The starting design was a 78-residue helical minibinder that lay with its third and fourth helices against an IS110 family transposase from Prevotellaceae.

Target sequence, which may be one domain of the protein: MRNDVTIYVGIDFSKEKFNVCLLMEQGVMGESEFSNSKTGYLKLTKWVKNTSELGRSFDSSLVLFCGEHTGTCSIGLCEYIYAKGMKIWLESALKIKYGLGLKRIKDDKADAEMIAYYAKRFYEPGSCALFEPDSADLKT

Starting binder sequence: QNRPATEEEVRRARAYAEALIRGAESGDLQSLLTRENLALLRNRDLFLIVFQPLRERGRSSPRVFQAMREVFRAAQQQ

Structure prediction before any mutation:
Amino acid sequence: MRNDVTIYVGIDFSKEKFNVCLLMEQGVMGESEFSNSKTGYLKLTKWVKNTSELGRSFDSSLVLFCGEHTGTCSIGLCEYIYAKGMKIWLESALKIKYGLGLKRIKDDKADAEMIAYYAKRFYEPGSCALFEPDSADLKT
Amino acid sequence: QNRPATEEEVRRARAYAEALIRGAESGDLQSLLTRENLALLRNRDLFLIVFQPLRERGRSSPRVFQAMREVFRAAQQQ
């Protein structure tokens, strides 16, 4: 199975915002912060295309987002990304595993750049469960 | 890759992160890119334990930042 993804975006959720890091084969292309709102989702997807510097070679299928599972506060972003034809991988282990020091230090915030490296290292098509909206949402 | 890391593996990953930072800053990184050391990065938990200090130090150290990328590339080739 081919991995067509060349754009890895790590997401680190804060209270009403999220931080992102865009990673490609040549390295980190950019970092930014967006509001957790529909306006912020629009700005994010535009930023991804521009920051990739692919111009006419850009396609949504090249993009994989990765972040920790944060319950319902991430659903709006996930649905927006999915609707744009991009992939999103919500990895619940990221939140718990950051605190695996000798004393299990709690960390409520993950580094978006480190998450981008994580995604690039561990993403495999067919092996990672990507977000898919609830099929009931399609009945409108 | 999803198996829990042992406490010994956690200690090794932390020590590896510190060694990588020192090696990057001293210019002696290559001796740290051994098969045994890079094998730690096959585990998701140990990967995060190694890269978090490198990323943090890399904000103020271009050598550590480049070392982080070199370690990433070396790990991908195993």
């Amino acid at each position: 199975m081919r991995n067509d993804v060349t754009i890895y975006v790590g997401i680190d959720f804060s209270k009403e915002k999220f931080n992102v890091c865009l990673l490609m084969e040549q390295g980190v292309m950019g970092e930014s912060e967006f509001s957790n709102s529909k306006t912020g989702y629009l700005k994010l997807t535009k930023w991804v295309k521009n920051t990739s510097e692919l111009g006419r070679s850009f396609d949504s299928s090249l993009v994989l987002f990765c972040g920790e599972h944060t319950g319902t506060c991430s659903i709006g972003l996930c649905e927006y990304i999915y609707a744009k034809g991009m992939k999103i991988w919500l990895e619940s282990a990221l939140k718990i595993k950051y605190g695996l020091g000798l004393k299990r230090i709690k960390d409520d915030k993950a580094d978006a750049e480190m998450i981008a490296y994580y995604a690039k290292r561990f993403y495999e098509p067919g092996s990672c469960a990507l977000f898919e909206p609830d099929s009931a949402d399609l009945k409108t | 890759q999803n198996r829990p890391a042992t406490e010994e593996e956690v200690r090794r990953a932390r020590a590896y992160a510190e060694a990588l930072i020192r090696g990057a800053e001293s210019g002696d990184l290559q001796s740290l890119l051994t098969r045994e050391n890079l094998a730690l990065l096959r585990n998701r938990d140990l990967f995060l334990i190694v890269f978090q200090p490198l990323r943090e130090r890399g904000r103020s150290s271009p050598r550590v930042f480049q070392a982080m990328r070199e370690v990433f590339r070396a790990a991908q080739q195993q």

On helix 3 of the binder, F47, L48, F51 and Q52 covered a patch formed by target M114, Y117, Y118, R121 and F122. To either side, R44 paired with target E91 and R55 with target E31, D111 and E113. Helix 4 set M68 and F72 against target Y117, and Q76 against target R121. All structures and effects described here were computed rather than measured. Residues belong to the binder unless assigned to the target.

The R11V variant was predicted to bind about as well as the starting design. Neither side chain at this helix 1 position held a steady contact with the target, which may explain the indifference, although the pose shifted. The start remained the running best.

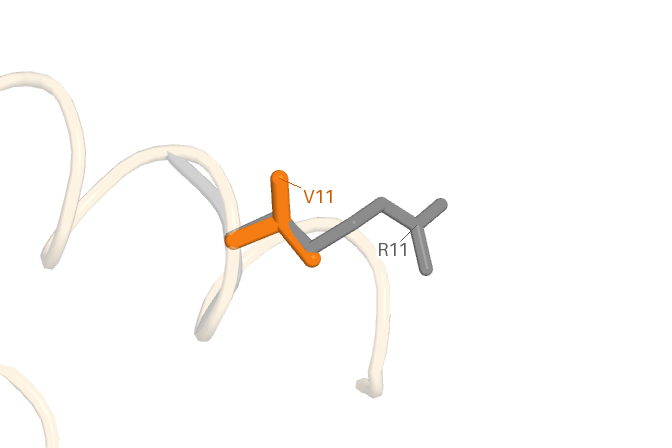
R11V, with the old binder laid onto the new pose, the old side chain gray and the new orange; target residues, blue in other close-ups, are too distant to draw. The close-ups each come from a single predicted structure, whose polar contacts are dashed; some don't hold up in repeat predictions, and the text doesn't count them.

F65R left predicted affinity for the target far higher. On helix 4, phenylalanine had only grazed target E113, whereas arginine formed a salt bridge with it. The pose shifted, and Q76 gained a hydrogen bond to target R121. A long cationic side chain probably suited this acidic spot better than an aromatic ring. The substitution was carried forward.

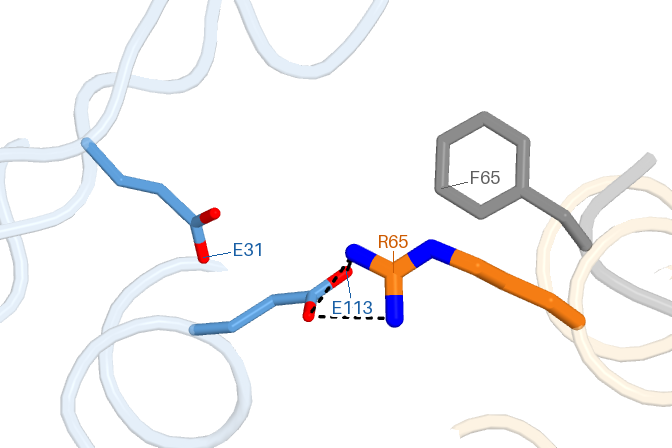
F65R with target E31 and E113.

Against the running best, L41I/R44K lost on predicted affinity. The backbone of L41, in helix 2, had hydrogen-bonded to target R121, but isoleucine made only glancing contact. K44 preserved arginine's salt bridge to target E91 and its packing on target Y118 and F122. The missing hydrogen bond was a plausible cause, though the substitutions were not separated.

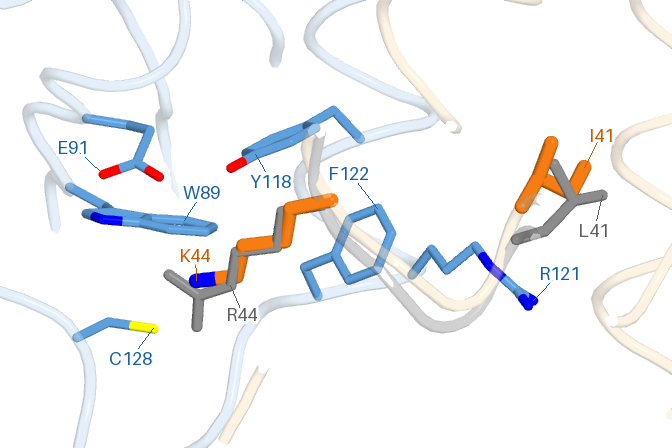
L41I/R44K with target W89, E91, Y118, R121 and F122.

The V50I/E56R/Q76D variant was expected to lose affinity. Position 50 made no steady contact either way, and R56 removed a like-charge approach to target D107 while scarcely touching it. D76 exchanged the hydrogen bond to target R121 for a salt bridge with target K120, but lay near target E25, whose repulsion may have contributed.

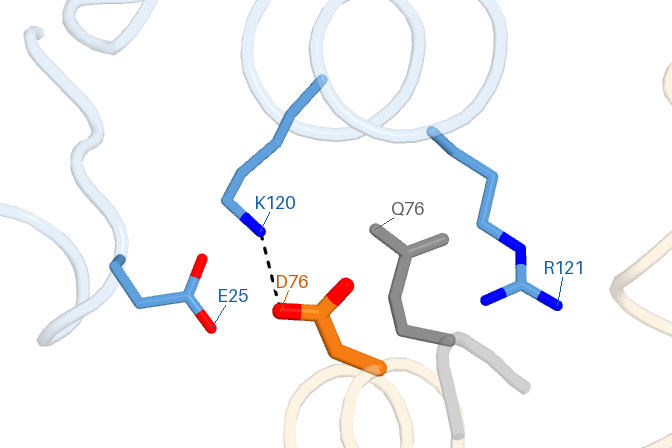
Q76D with target E25, K120 and R121.

The R14L/F51L/F72Y variant was modelled as a far weaker binder than the running best. L14 lost faint contacts with target Y98 and L100, the smaller L51 still met target M114, and Y72 kept target Y117 but lost target K120. These modest changes did not readily explain so large a drop.

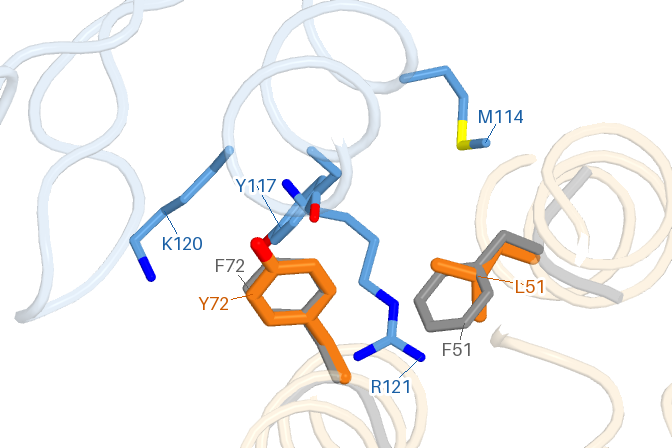
F51L and F72Y with target M114, Y117, K120 and R121.

It appeared from the prediction that Q52E/R55A left affinity higher. Where glutamine had only brushed the surface, E52 formed a salt bridge with target R104 and rested on target M114. A55 gave up arginine's salt bridge to target D111 but still packed there and on target M114. The binder shifted, bringing I49 onto target L102 and F51 onto target Y117. The new charge pair, the reduced bulk or both may have helped, and both substitutions were kept.

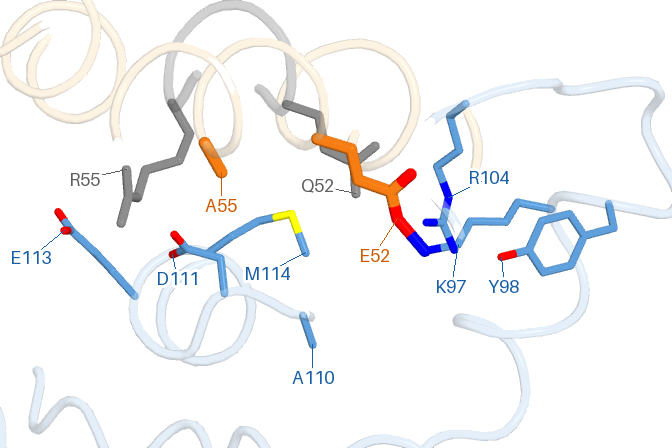
Q52E/R55A with target residues including R104, D111 and M114.

Against this new running best, Q1S/I49Y/A55N lost heavily on predicted affinity. The terminal Q1 had hardly touched the target, whereas I49 had lain against target L102 and A55 against target D111 and M114. Larger side chains might have crowded helix 3, but the variant could not be placed reliably, so its contacts were unknown.

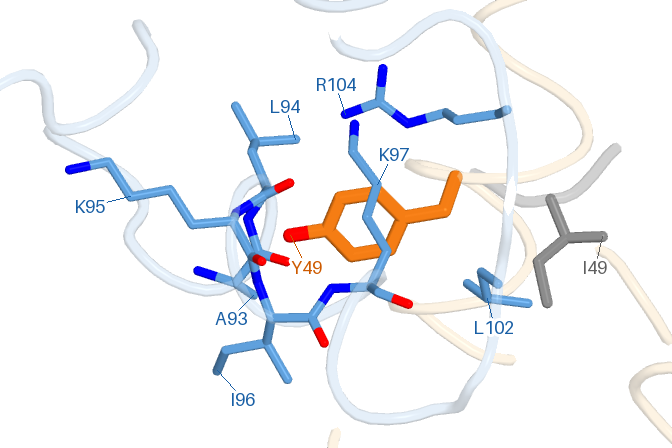
I49Y, laid onto the earlier design's pose, with target A93 to K97, L102 and R104.

The D45E/E52Q/Q76E variant was predicted to gain affinity. E76 replaced a hydrogen bond to target R121 with salt bridges to both target K120 and R121. The restored Q52 gave up the pairing with target R104 and hydrogen-bonded to the backbone of target I96 and Y98; its amide, unlike a carboxylate, can donate such bonds. E45 only skimmed target Y98, while L48 gained packing on target A93 and P53 on target L100. No single substitution could be credited, and all three were carried forward.

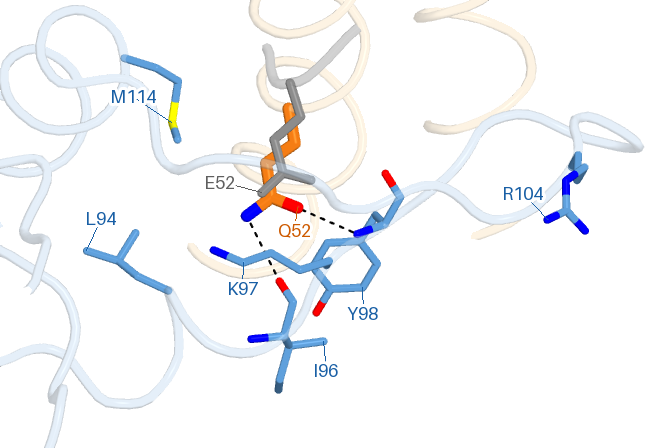
E52Q with target residues including I96, Y98, R104 and M114.

The L48R variant was a weaker predicted binder than the running best. Leucine had nestled among target A93, L94, Y98, M114 and Y118. Arginine reached target E68 and the backbone of target S92, but in the shifted pose kept only L94 and Y118 of that target cluster. The new polar bonds apparently did not repay the lost hydrophobic fit.

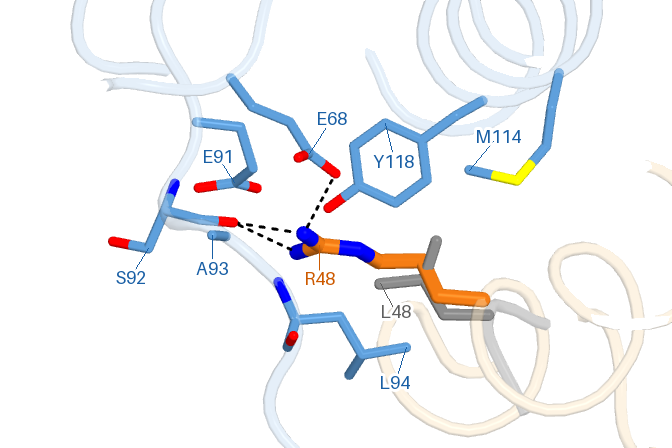
L48R with target residues including E68, S92, L94 and Y118.

N43S/E45D/F72D left computed affinity about where it was. Loop position 43 stayed marginal, and D45 leaned on target Y98. D72 retained contact with target Y117 and traded packing on target R121 for a salt bridge with target K120. Gains and losses may have cancelled as the pose moved, and the variant was not adopted.

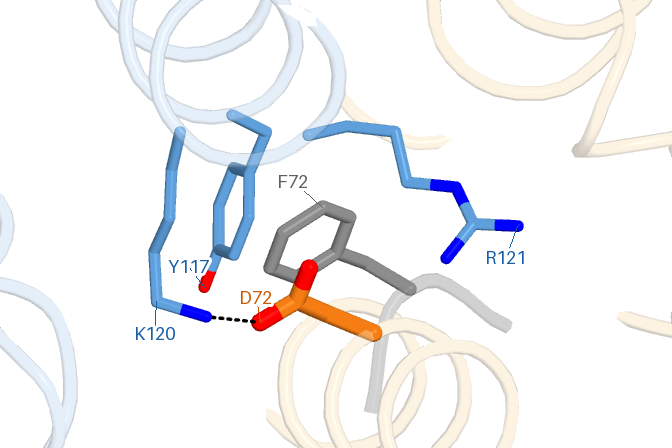
F72D with target Y117, K120 and R121.

Against the running best, F47R lost by a wide margin on predicted affinity. Phenylalanine had been surrounded by target Y117, Y118, R121 and F122. No dependable pose emerged for the variant, but a positive charge would presumably fit poorly among aromatic rings and beside another arginine.

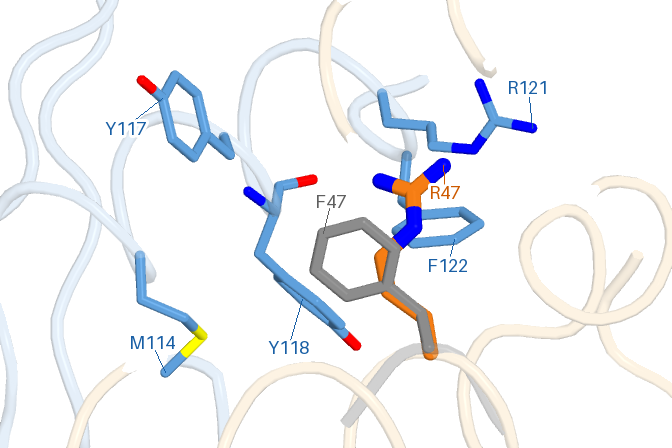
F47R, laid onto the earlier design's pose, with target M114, Y117, Y118, R121 and F122.

The F47V variant was expected to lose much affinity. Of phenylalanine's partners, valine reached only target F122, and neighbouring L48 lost its hold on target A93 and Y98. Together with F47R, this suggested that the site needed the size and shape of the ring as well as its hydrophobicity.

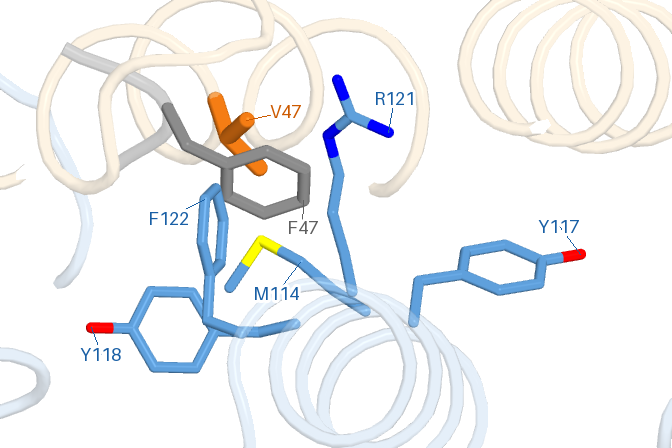
F47V with target M114, Y117, Y118, R121 and F122.

The L48F/A75Q variant was modelled as a far weaker binder than the running best. F48 kept target M114 and Y118 but lost target A93, L94 and Y98. Q75 hydrogen-bonded to target R121 in place of alanine's backbone bond. The pose shifted, breaking the bonds from the L41 backbone to target R121 and from R44 to the backbone of target F122, so the disturbance seemed to spread along the interface.

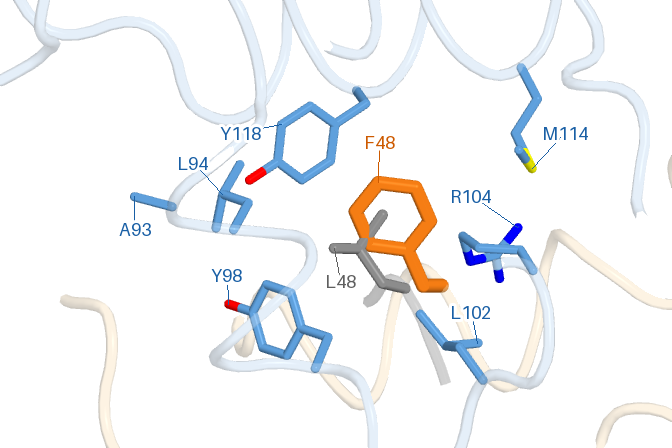
L48F in the double variant, with target residues including A93, L94, Y98, M114 and Y118.

L48F alone left predicted affinity lower. The ring again met only target M114 and Y118, and the displaced binder lost the Q52 bonds to the target backbone. Branched leucine probably fitted this hollow better than either phenylalanine or arginine. The loss was smaller than in the double variant, implying that A75Q had added to it there.

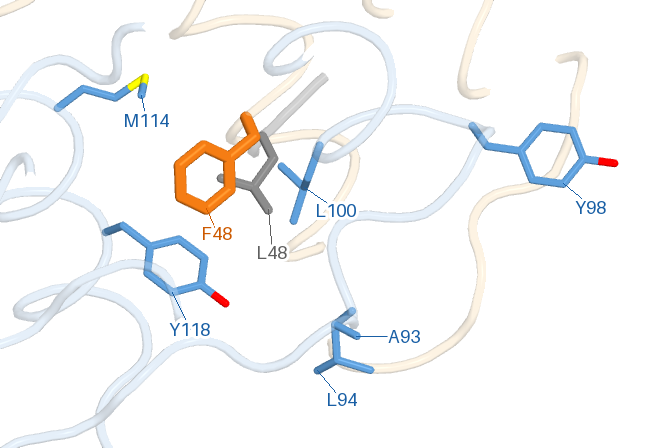
L48F with target A93, L94, Y98, L100, M114 and Y118.

Against the running best, L41K/E45A lost badly on modelled affinity. A45 settled against target Y98, but K41 lacked the backbone hydrogen bond to target R121, and F72 also lost that residue. Both variants that replaced L41 thus lost this bond and fared worse. Leucine may have positioned the backbone, though neither variant isolated its role.

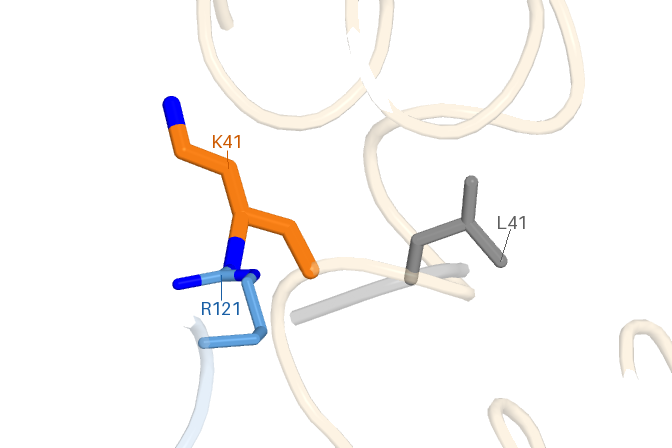
L41K with target R121.

The A19G variant was predicted to keep roughly the affinity of the running best. Glycine tends to destabilize helices, but neither residue at this helix 1 position was in steady contact with the target. The substitution was not retained.

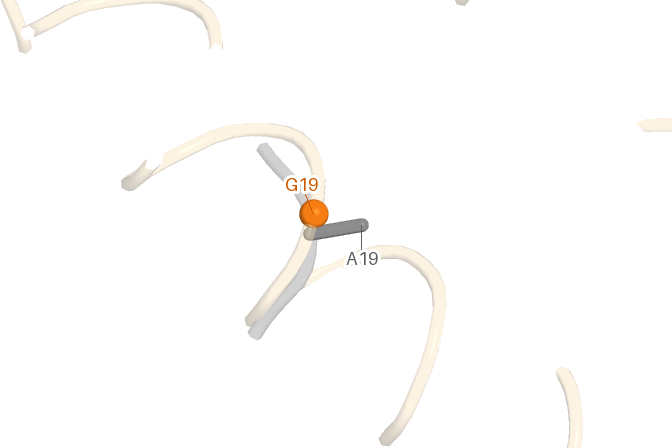
A19G, with no target residue near enough to draw.

The R42N variant was little different from the running best in computed binding. On helix 2, arginine had only brushed target R121 and F122, whereas asparagine hydrogen-bonded to target R121. The bond may have done little more than replace one to water, and R42 stayed.

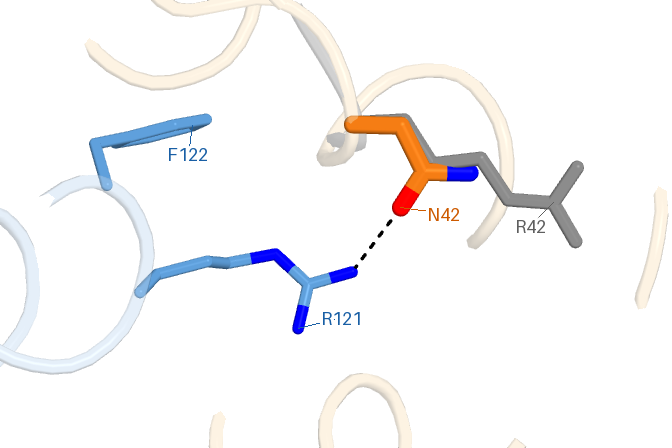
R42N with target R121 and F122.

R59Y seemed to leave predicted affinity where it was. Arginine, late in helix 3, had lain along target K109 and bonded to its backbone, while tyrosine bonded to target D111 instead. One polar contact apparently stood in for another, and the running best was unchanged.

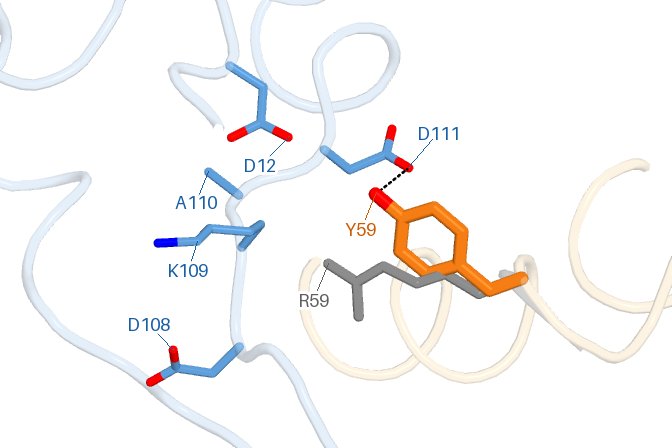
R59Y with target D12 and D108 to D111.

Against the running best, R44P roughly tied on predicted affinity and was not kept. Proline gave up the salt bridge to target E91, the contact with target W89 and the bond to the backbone of target F122, yet still packed on target Y118 and F122. That packing may have mattered more than the charge, and proline is often tolerated near the start of a helix.

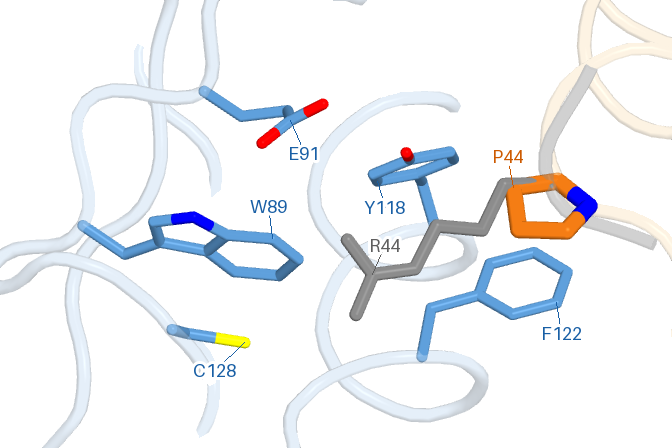
R44P with target W89, E91, Y118, F122 and C128.

The best design overall therefore carried D45E/R55A/F65R/Q76E. It had a confidently modelled interface and was predicted to bind far more strongly than the start.

Final binder sequence: QNRPATEEEVRRARAYAEALIRGAESGDLQSLLTRENLALLRNRELFLIVFQPLAERGRSSPRVRQAMREVFRAAEQQ

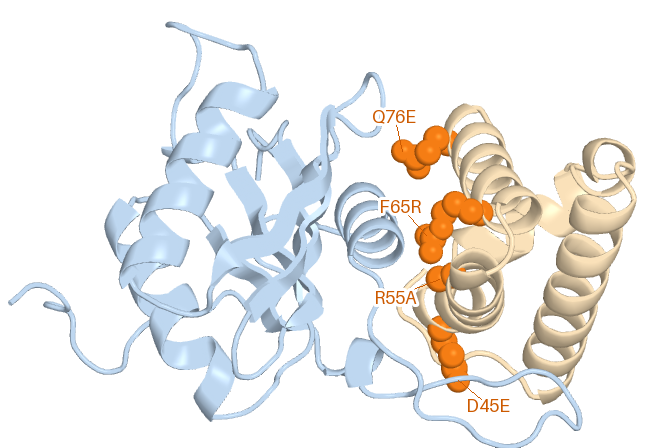
The final complex, with the target pale blue, the binder pale orange and the side chains that differ from the start as orange spheres.

Taken together, the predictions favored a closely fitted hydrophobic centre on helix 3: phenylalanine at 47 against target Y117, Y118, R121 and F122, and leucine at 48 among target A93, L94, Y98, M114 and Y118. Around it they favored complementary charges on helix 4, most clearly arginine at 65 facing target D111 and E113. Support for glutamate at 76 beside target K120 and R121, a small residue at 55, glutamine at 52 bonded to the target backbone and leucine at 41 came only from combined substitutions. Positions 11, 19, 42, 44 and 59 tolerated the single replacements tried. The changes to avoid, on these predictions, were a small or charged residue at 47, a bulkier or charged one at 48, and probably any that pulled the backbone at 41 away from target R121.